The target is a carrier domain-containing protein from an unclassified Marinomonas.

Target sequence: MSNYAASIPENKLALRSCLLSLLQGVNDLDEQENLVYYGLGSLQIMNLSIYWRNAGLAVNFIDLVKTPTLAAWWQLIEEKH

Starting antibody Fv, numbered sequentially along each chain: VH: QVQLQESGPGLVAPSQSLSITCTVSGFSLSKHAVNWVRQPPGKGLEWLGMIFGNGSTYYNSALKSRLSISKDNSKSQVFLKMNSLHTDDTARYYCARPSVTNELYWGQGTTLTVSS VL: DIVLTQSPASLSASVGETVTITCRASGNIFGFIAWYQQKQGKSPQLLVYSFDNLADGVPSRFSGSGSGTQYSLKINSLQPEDFGSYYCQHLDQGERTFGGGTKLEIK

The predicted pose of the binder on its target:
Amino acid sequence: MSNYAASIPENKLALRSCLLSLLQGVNDLDEQENLVYYGLGSLQIMNLSIYWRNAGLAVNFIDLVKTPTLAAWWQLIEEKH
Amino acid sequence: QVQLQESGPGLVAPSQSLSITCTVSGFSLSKHAVNWVRQPPGKGLEWLGMIFGNGSTYYNSALKSRLSISKDNSKSQVFLKMNSLHTDDTARYYCARPSVTNELYWGQGTTLTVSS
Amino acid sequence: DIVLTQSPASLSASVGETVTITCRASGNIFGFIAWYQQKQGKSPQLLVYSFDNLADGVPSRFSGSGSGTQYSLKINSLQPEDFGSYYCQHLDQGERTFGGGTKLEIK
Repeated sequence: MSNYAASIPENKLALRSCLLSLLQGVNDLDEQENLVYYGLGSLQIMNLSIYWRNAGLAVNFIDLVKTPTLAAWWQLIEEKH
Repeated sequence: QVQLQESGPGLVAPSQSLSITCTVSGFSLSKHAVNWVRQPPGKGLEWLGMIFGNGSTYYNSALKSRLSISKDNSKSQVFLKMNSLHTDDTARYYCARPSVTNELYWGQGTTLTVSS
Repeated sequence: DIVLTQSPASLSASVGETVTITCRASGNIFGFIAWYQQKQGKSPQLLVYSFDNLADGVPSRFSGSGSGTQYSLKINSLQPEDFGSYYCQHLDQGERTFGGGTKLEIK
């Protein structure tokens, strides 16, 4: 689990795999669906923001919670990396 | 087109069990969670629980001892079971699938009356 | 569990007025809040998610705001179709809680 969250995802598939590893009981994601409704928690998002910032990605917790979708997070990663 | 529709017994006696079915179309139950919410007459919304694509469940802690949610992916059906009914369980029961980009996908709801 | 206190419980306003409905959480919810509209006899409809994001198809006269423990839904220039009940909901992992609701009556 921590291995997926310890580095910035290299592509959208890597981000999807990271998110699936964090979500209990979910085996596929619609990239436009709200991850919070899938059960992603505030602590998990905060830990992701910390890991990604430590790896050099300029993304904060608020950026992630504002639009919590795979698609929006991948756009942020592309813009800030 | 995403649709959800609830069906249930309408009237049940106290101390009996409830079984309500949510039939879905336009999406796969193996990929999307479904929530159950109820609303007593003239009162607010109460979340009951949810079932994820892989069958894992979460329940409202106040009702957990009486609730069971299950599904049949091949029939596109989600089931809500509630035991030991009492008159306070009288409500309209909804199943729902939230989406961030669309209106919330709710069923029309089905009314349960618990009365002798 | 987080408790949501929604206020006011009811209010009346005229077409064209602006109203604000508030939702106070018993602890910091970090913007993990949604707002719903429910018209008489209908299922609830999502208005706002993640505290300030409008759901698809929702008119721009609706807006959400807030931080920490205090969140609001604002309706500018009320229309006749805006009357009904409004609910806030907190969603965090397996935690789901609705506020008590606000009944909005149009004069």

All structures and binding outcomes described here are computed predictions, and none comes from an experiment.

## Variant 1

The pair of heavy-chain V100A and light-chain F32L likely favors complex formation relative to the starting design. In CDR-H3, alanine keeps valine's contact with target Glu33. In CDR-L1, leucine still meets target Val36, Ser42 and Val65 but gives up Gly41 and Ile45.

New contacts form elsewhere: heavy-chain Leu104 rests against target Tyr37, light-chain Gln93 meets target Gly41, and light-chain Arg96 hydrogen-bonds to the backbone of target Val36. Smaller hydrophobic side chains may let the surrounding loops settle closer, although neither swap can be credited alone. This variant becomes the reference, the design against which further swaps are made and judged.

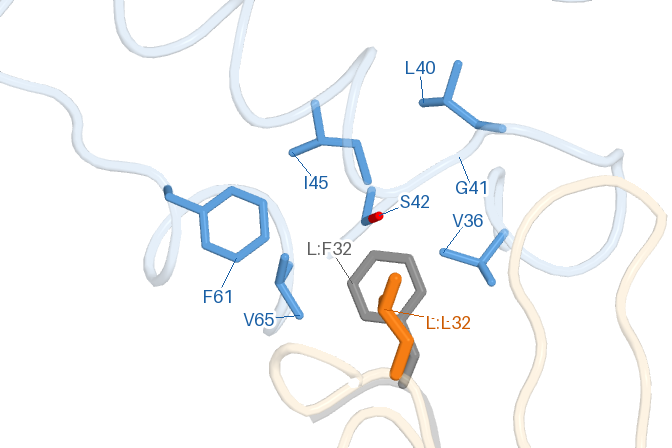
Light-chain F32L near target Val36, Ser42 and Val65, with the old side chain in gray, the new one in orange and target residues in blue. Only one of the repeated predictions is pictured each time, with dashes for its possible hydrogen bonds; the discussion ignores those that don't recur across predictions.

## Variant 2

With heavy-chain M50L, the modelled complex seems about as tightly bound as the reference. The CDR-H2 methionine only grazes target Tyr37, and leucine makes no lasting contact. Heavy-chain His32, Ala100 and Leu104 also lose their respective contacts with target Tyr38, Glu33 and Tyr37. Why these losses cost so little is unclear. The swap is not kept.

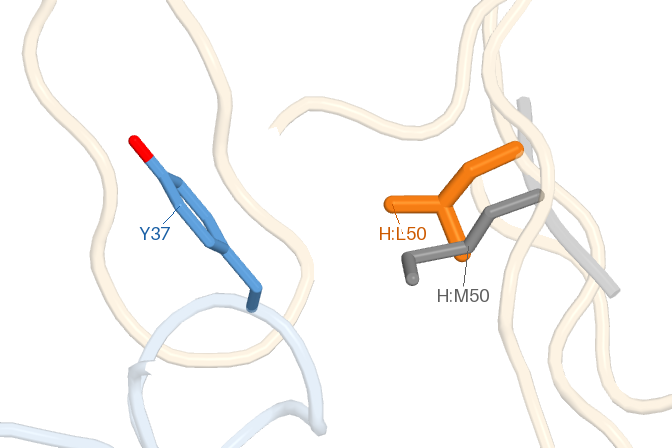
Heavy-chain M50L beside target Tyr37.

## Variant 3

For binding to the target, heavy-chain A100G with light-chain D92S is predicted to be very harmful. In the reference, the alanine touches target Glu33, while the CDR-L3 aspartate lies against target Gly41 and Ser42 and hydrogen-bonds to the backbone and side chain of that serine. The variant cannot be placed reliably, so its contacts are unknown. Either shortened side chain could be responsible, and neither is retained.

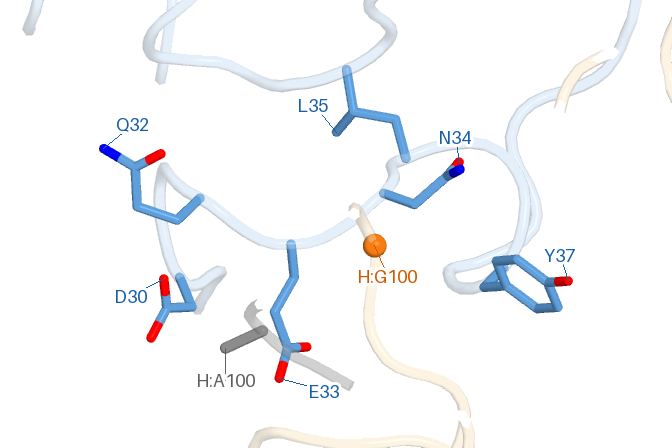
Heavy-chain A100G, overlaid on the reference pose, near target Asp30, Glu33 and Tyr37.

## Variant 4

Combining heavy-chain G53H with light-chain R96Q likely disfavors complex formation strongly. The CDR-H2 glycine shares a backbone hydrogen bond with target Gly25. The CDR-L3 arginine leans on target Tyr37 and hydrogen-bonds to the target backbone at Val36 and Tyr37. No dependable binding mode emerges for the variant. Glutamine may be too short to replace arginine, or histidine may fit poorly, but these effects are not separated. The reference stands.

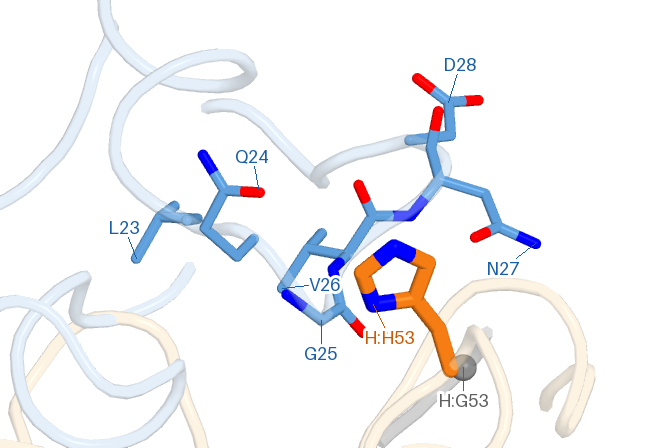
Heavy-chain G53H, overlaid on the reference pose, near target Gly25, Val26 and Asp28.

## Variant 5

With light-chain F30A and D92E, the modelled complex seems far more loosely bound. The CDR-L1 phenylalanine normally covers target Met46 and Phe61, a hydrophobic patch that alanine probably cannot reach. Glutamate keeps the aspartate's charge, but its extra length may upset the hydrogen bonds to target Ser42. Both explanations are tentative because the variant's placement is uncertain, and both swaps are dropped.

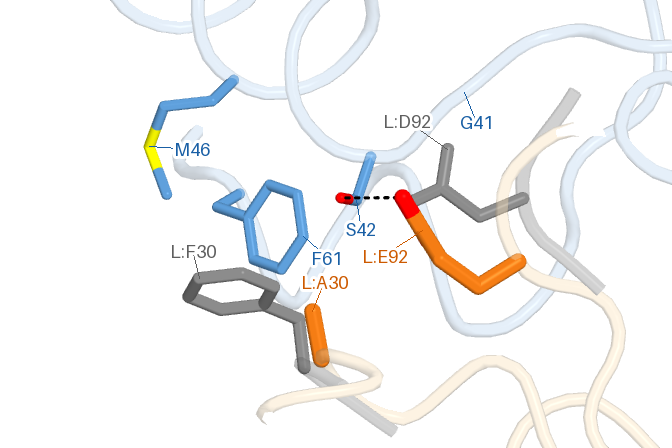
Light-chain F30A and D92E with target Gly41, Ser42, Met46 and Phe61.

## Variant 6

Light-chain D52S is predicted to benefit binding. The CDR-L2 aspartate forms a salt bridge with target Lys66, whereas serine only brushes that lysine, so the contacts do not explain the gain. One possibility is that the salt bridge does not repay the cost of stripping water from the carboxylate, making a small neutral residue the better fit. The swap joins the reference.

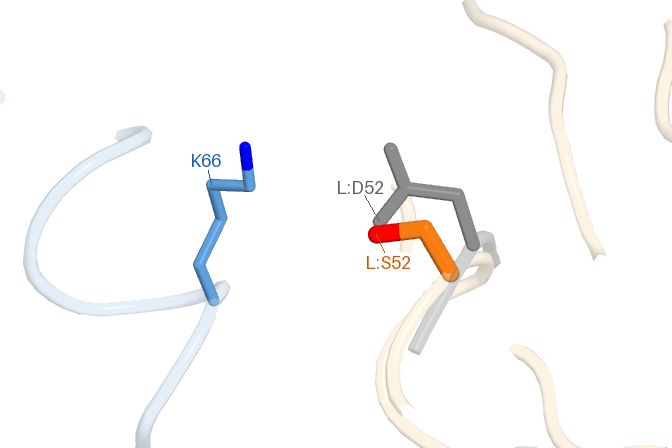
Light-chain D52S beside target Lys66.

## Variant 7

Light-chain D92S alone likely disfavors complex formation by a wide margin. Aspartate engages both the backbone and the hydroxyl of target Ser42, but with serine the antibody finds no convincing orientation. A short neutral side chain presumably cannot reproduce the carboxylate's hydrogen bonds. This swap could have been enough to cause the loss in variant 3, leaving the effect of heavy-chain A100G unknown. The aspartate stays.

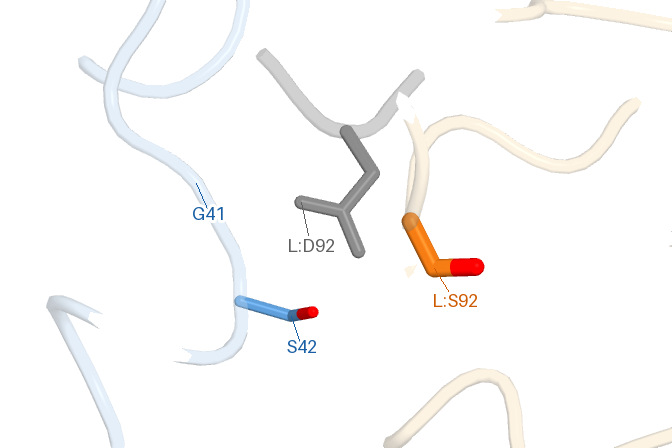
Light-chain D92S beside target Gly41 and Ser42.

## Variant 8

With light-chain D92G, the predicted complex seems much more loosely bound. Glycine removes the side chain that meets target Gly41 and Ser42, and no trustworthy arrangement of the complex remains. As with serine, loss of the carboxylate is the simplest explanation, perhaps compounded by a more flexible CDR-L3. The reference is unchanged.

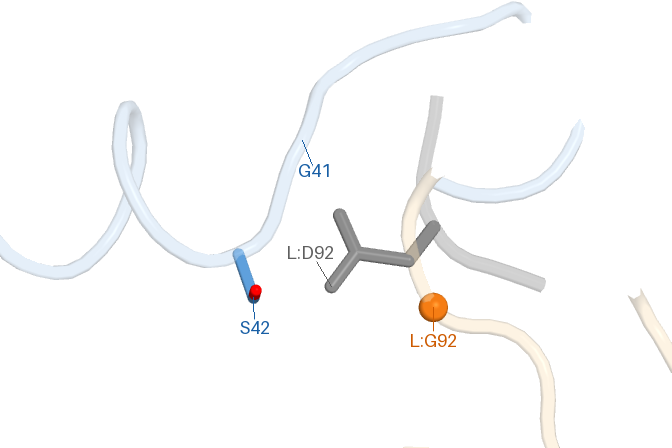
Light-chain D92G beside target Gly41 and Ser42.

## Variant 9

For predicted binding, light-chain Q93N is very harmful. The CDR-L3 glutamine lies against target Gly41, while the asparagine variant is too poorly positioned for contacts to be assigned. The swap keeps the amide and removes only a methylene, which suggests that reach or local loop shape matters here. Glutamine is retained.

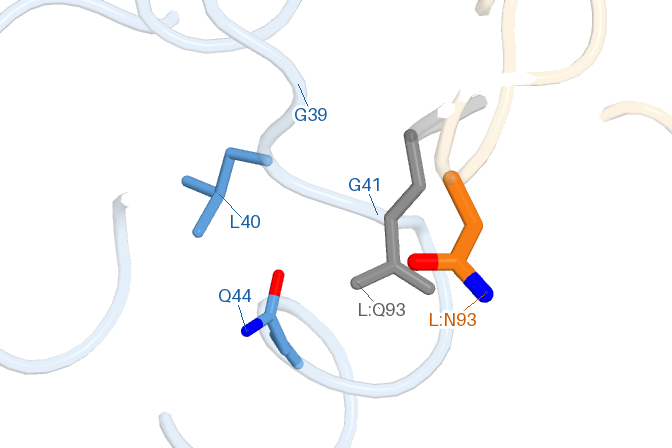
Light-chain Q93N near target Gly39, Leu40, Gly41 and Gln44.

## Variant 10

Light-chain L91S together with light-chain D92E likely disfavors complex formation heavily. In the reference, the leucine supports target Tyr37 and the aspartate holds target Ser42. The variant has no reliable bound geometry. Serine would remove hydrophobic surface, and glutamate could misplace the carboxylate. Because D92E again comes with another swap, its own share is unresolved. Neither is carried forward.

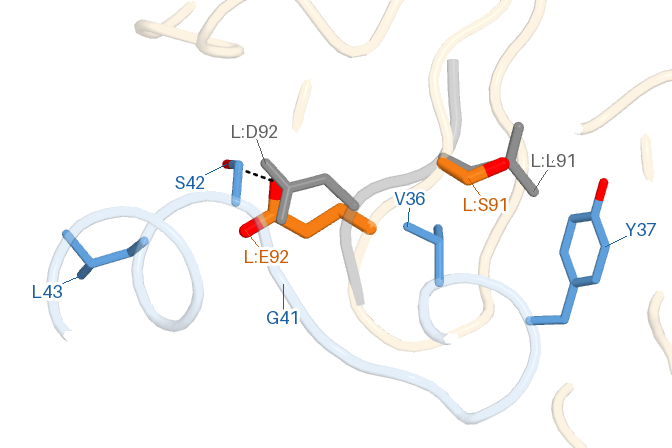
Light-chain L91S and D92E near target Tyr37, Gly41 and Ser42.

## Variant 11

With heavy-chain R97A and A100S, the modelled complex seems about as tightly bound as before. Replacing the CDR-H3 arginine removes a salt bridge to target Glu33, and the new alanine makes no persistent contact. Serine at position 100 keeps the contact with target Glu33 and adds target Asp30. The changes may offset each other, or both may matter little. The reference stays as it is.

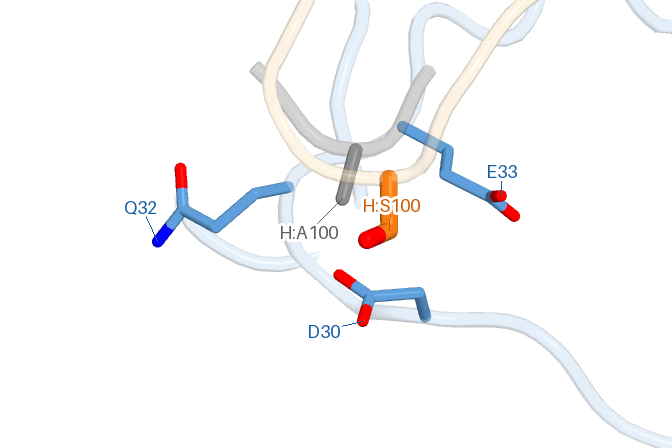
Heavy-chain A100S near target Asp30, Gln32 and Glu33.

## Variant 12

For binding to the target, light-chain N53S is computed to be beneficial. Asparagine and serine both hydrogen-bond from CDR-L2 to the backbone of target Lys66. With serine, light-chain Tyr49 also meets target Pro68, and light-chain Ser50 settles against target Val65. The shorter side chain plausibly preserves the bond while letting its neighbors approach. This variant becomes the reference.

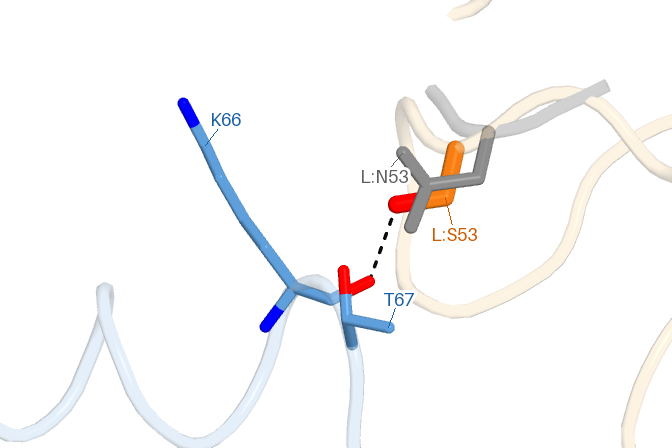
Light-chain N53S beside target Lys66 and Thr67.

## Variant 13

Light-chain S52P likely disfavors complex formation strongly. Serine has only a glancing contact with target Lys66, so losing it hardly explains why the variant lacks a credible docking position. Proline restricts the backbone and removes its amide hydrogen, which may distort CDR-L2 and displace neighboring residues. The swap is discarded.

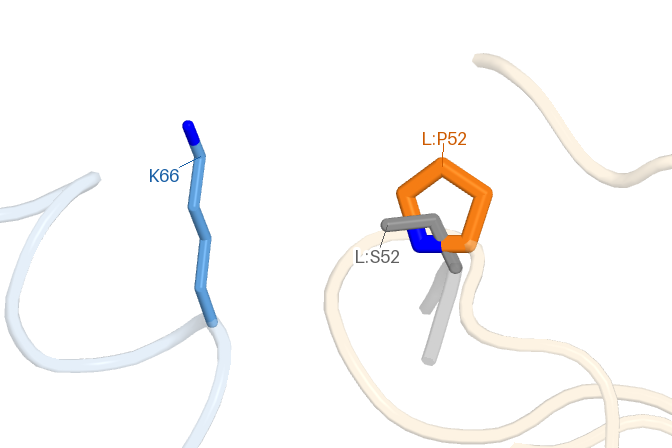
Light-chain S52P beside target Lys66.

## Variant 14

With light-chain S52R, the predicted complex seems far more loosely bound. Where serine sits at the fringe of target Lys66, arginine brings a positive charge close to the lysine's own. Light-chain Phe51 loses contact with that lysine, and light-chain Arg96 no longer rests on target Tyr37. Repulsion and added bulk are plausible causes. Serine remains in the reference.

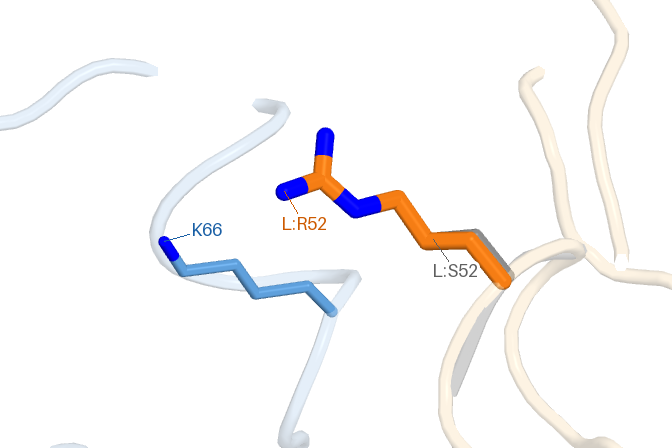
Light-chain S52R beside target Lys66.

## Variant 15

Heavy-chain G53Q is expected to benefit binding. In the current reference, glycine only skims target Gly25. Glutamine extends to target Val26 and Tyr38 and hydrogen-bonds to the backbone of target Asp28. These gains appear to outweigh lost packing between heavy-chain Lys31 and target Asp28, and between light-chain Arg96 and target Tyr37. The position can evidently hold a side chain, so a strict need for glycine does not explain variant 4. The swap enters the reference.

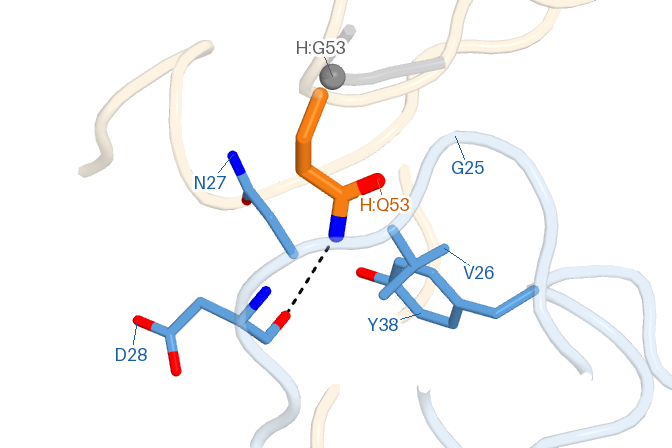
Heavy-chain G53Q near target Gly25, Val26, Asp28 and Tyr38.

## Variant 16

Light-chain L91F likely disfavors complex formation by a large margin. Phenylalanine keeps leucine's contact with target Tyr37 and adds target Val36. However, the framework residue light-chain Tyr36 loses its hydrogen bond to target Tyr37, and light-chain Phe51 parts from target Val65. The larger ring may crowd the site and shift the target. Leucine is kept.

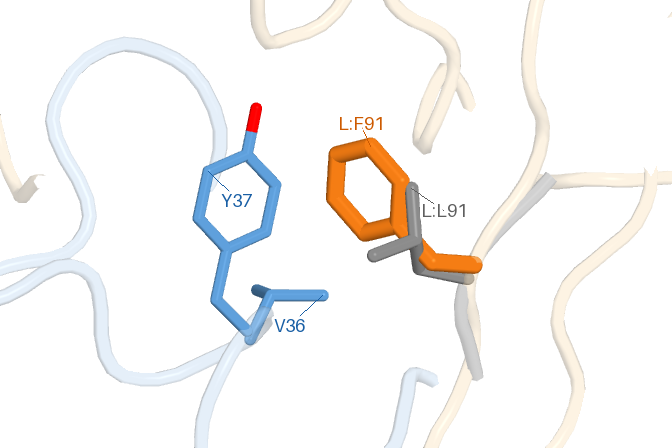
Light-chain L91F beside target Val36 and Tyr37.

## Variant 17

With heavy-chain T57A and S99G, the modelled complex seems roughly as tightly bound as the reference. Neither threonine nor alanine at position 57 in CDR-H2 engages the target consistently. At position 99 in CDR-H3, serine and glycine alike only graze target Glu33 and Asn34. Both sites appear peripheral, and the swaps are not adopted.

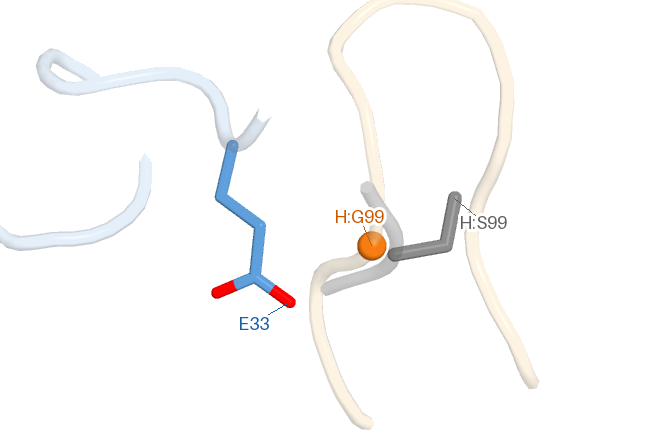
Heavy-chain S99G beside target Glu33.

## Variant 18

For predicted binding, light-chain S50W is very harmful. The CDR-L2 serine nestles against target Val65 and Lys66 and hydrogen-bonds to the valine's backbone. With tryptophan, the antibody cannot be positioned with any certainty. The indole is probably too large for this close approach, and the hydroxyl is lost as well. The reference is retained.

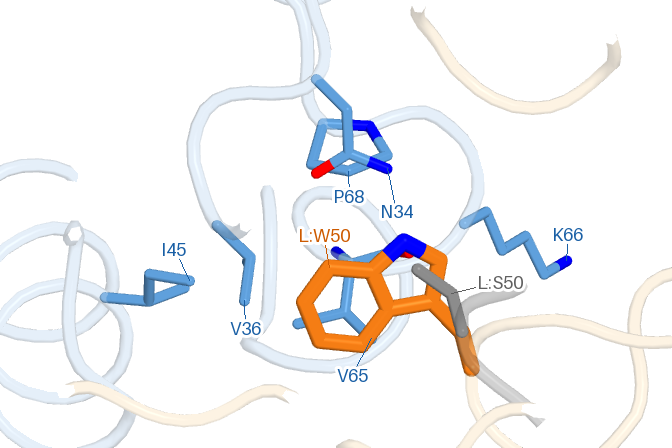
Light-chain S50W near target Val36, Val65, Lys66 and Pro68.

## Resulting design

The best design is variant 15, which carries heavy-chain G53Q and V100A with light-chain F32L, D52S and N53S. It is predicted to bind far better than the starting antibody, and its interface is modelled with confidence.

Final sequence: VH: QVQLQESGPGLVAPSQSLSITCTVSGFSLSKHAVNWVRQPPGKGLEWLGMIFQNGSTYYNSALKSRLSISKDNSKSQVFLKMNSLHTDDTARYYCARPSATNELYWGQGTTLTVSS VL: DIVLTQSPASLSASVGETVTITCRASGNIFGLIAWYQQKQGKSPQLLVYSFSSLADGVPSRFSGSGSGTQYSLKINSLQPEDFGSYYCQHLDQGERTFGGGTKLEIK

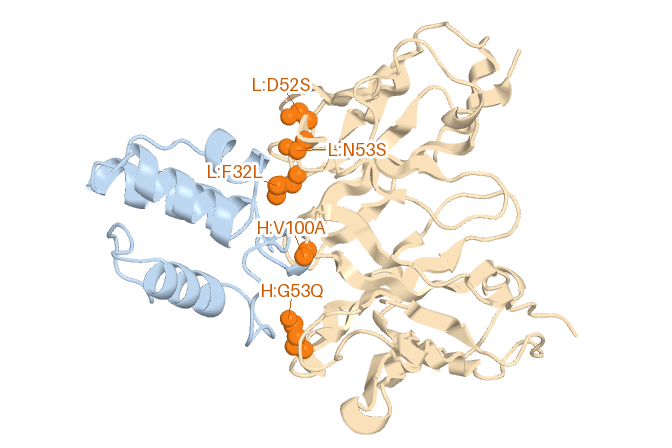
The whole final complex, with the target in pale blue, the antibody in pale orange and side chains that differ from the start as orange spheres.

## What the target wants

The predictions favor preserving CDR-L3. Light-chain Asp92 supplies a carboxylate for target Ser42 that neither serine nor glycine replaces, and light-chain position 93 prefers glutamine to asparagine beside target Gly41. Target Tyr37 is held by light-chain Leu91 and heavy-chain Pro98 and Leu104, with hydrogen bonds from light-chain Tyr36 to its side chain and light-chain Arg96 to its backbone. Light-chain Phe30 covers target Met46 and Phe61, and light-chain Leu32 meets target Val65, although light-chain positions 30, 32 and 96 are never changed alone.

Along target Val65 and Lys66, the predictions favor small, neutral, polar residues, with serine at light-chain positions 50, 52 and 53. Near target Val26, Asp28 and Tyr38 there is room for more, and glutamine at heavy-chain position 53 offers both packing and a hydrogen bond. Heavy-chain positions 50, 57, 97, 99 and 100 appear more tolerant.

The changes to avoid, according to the predictions, are shortening light-chain residues 92 or 93, placing a bulky aromatic at light-chain positions 50 or 91, and putting proline or arginine at light-chain position 52 opposite target Lys66.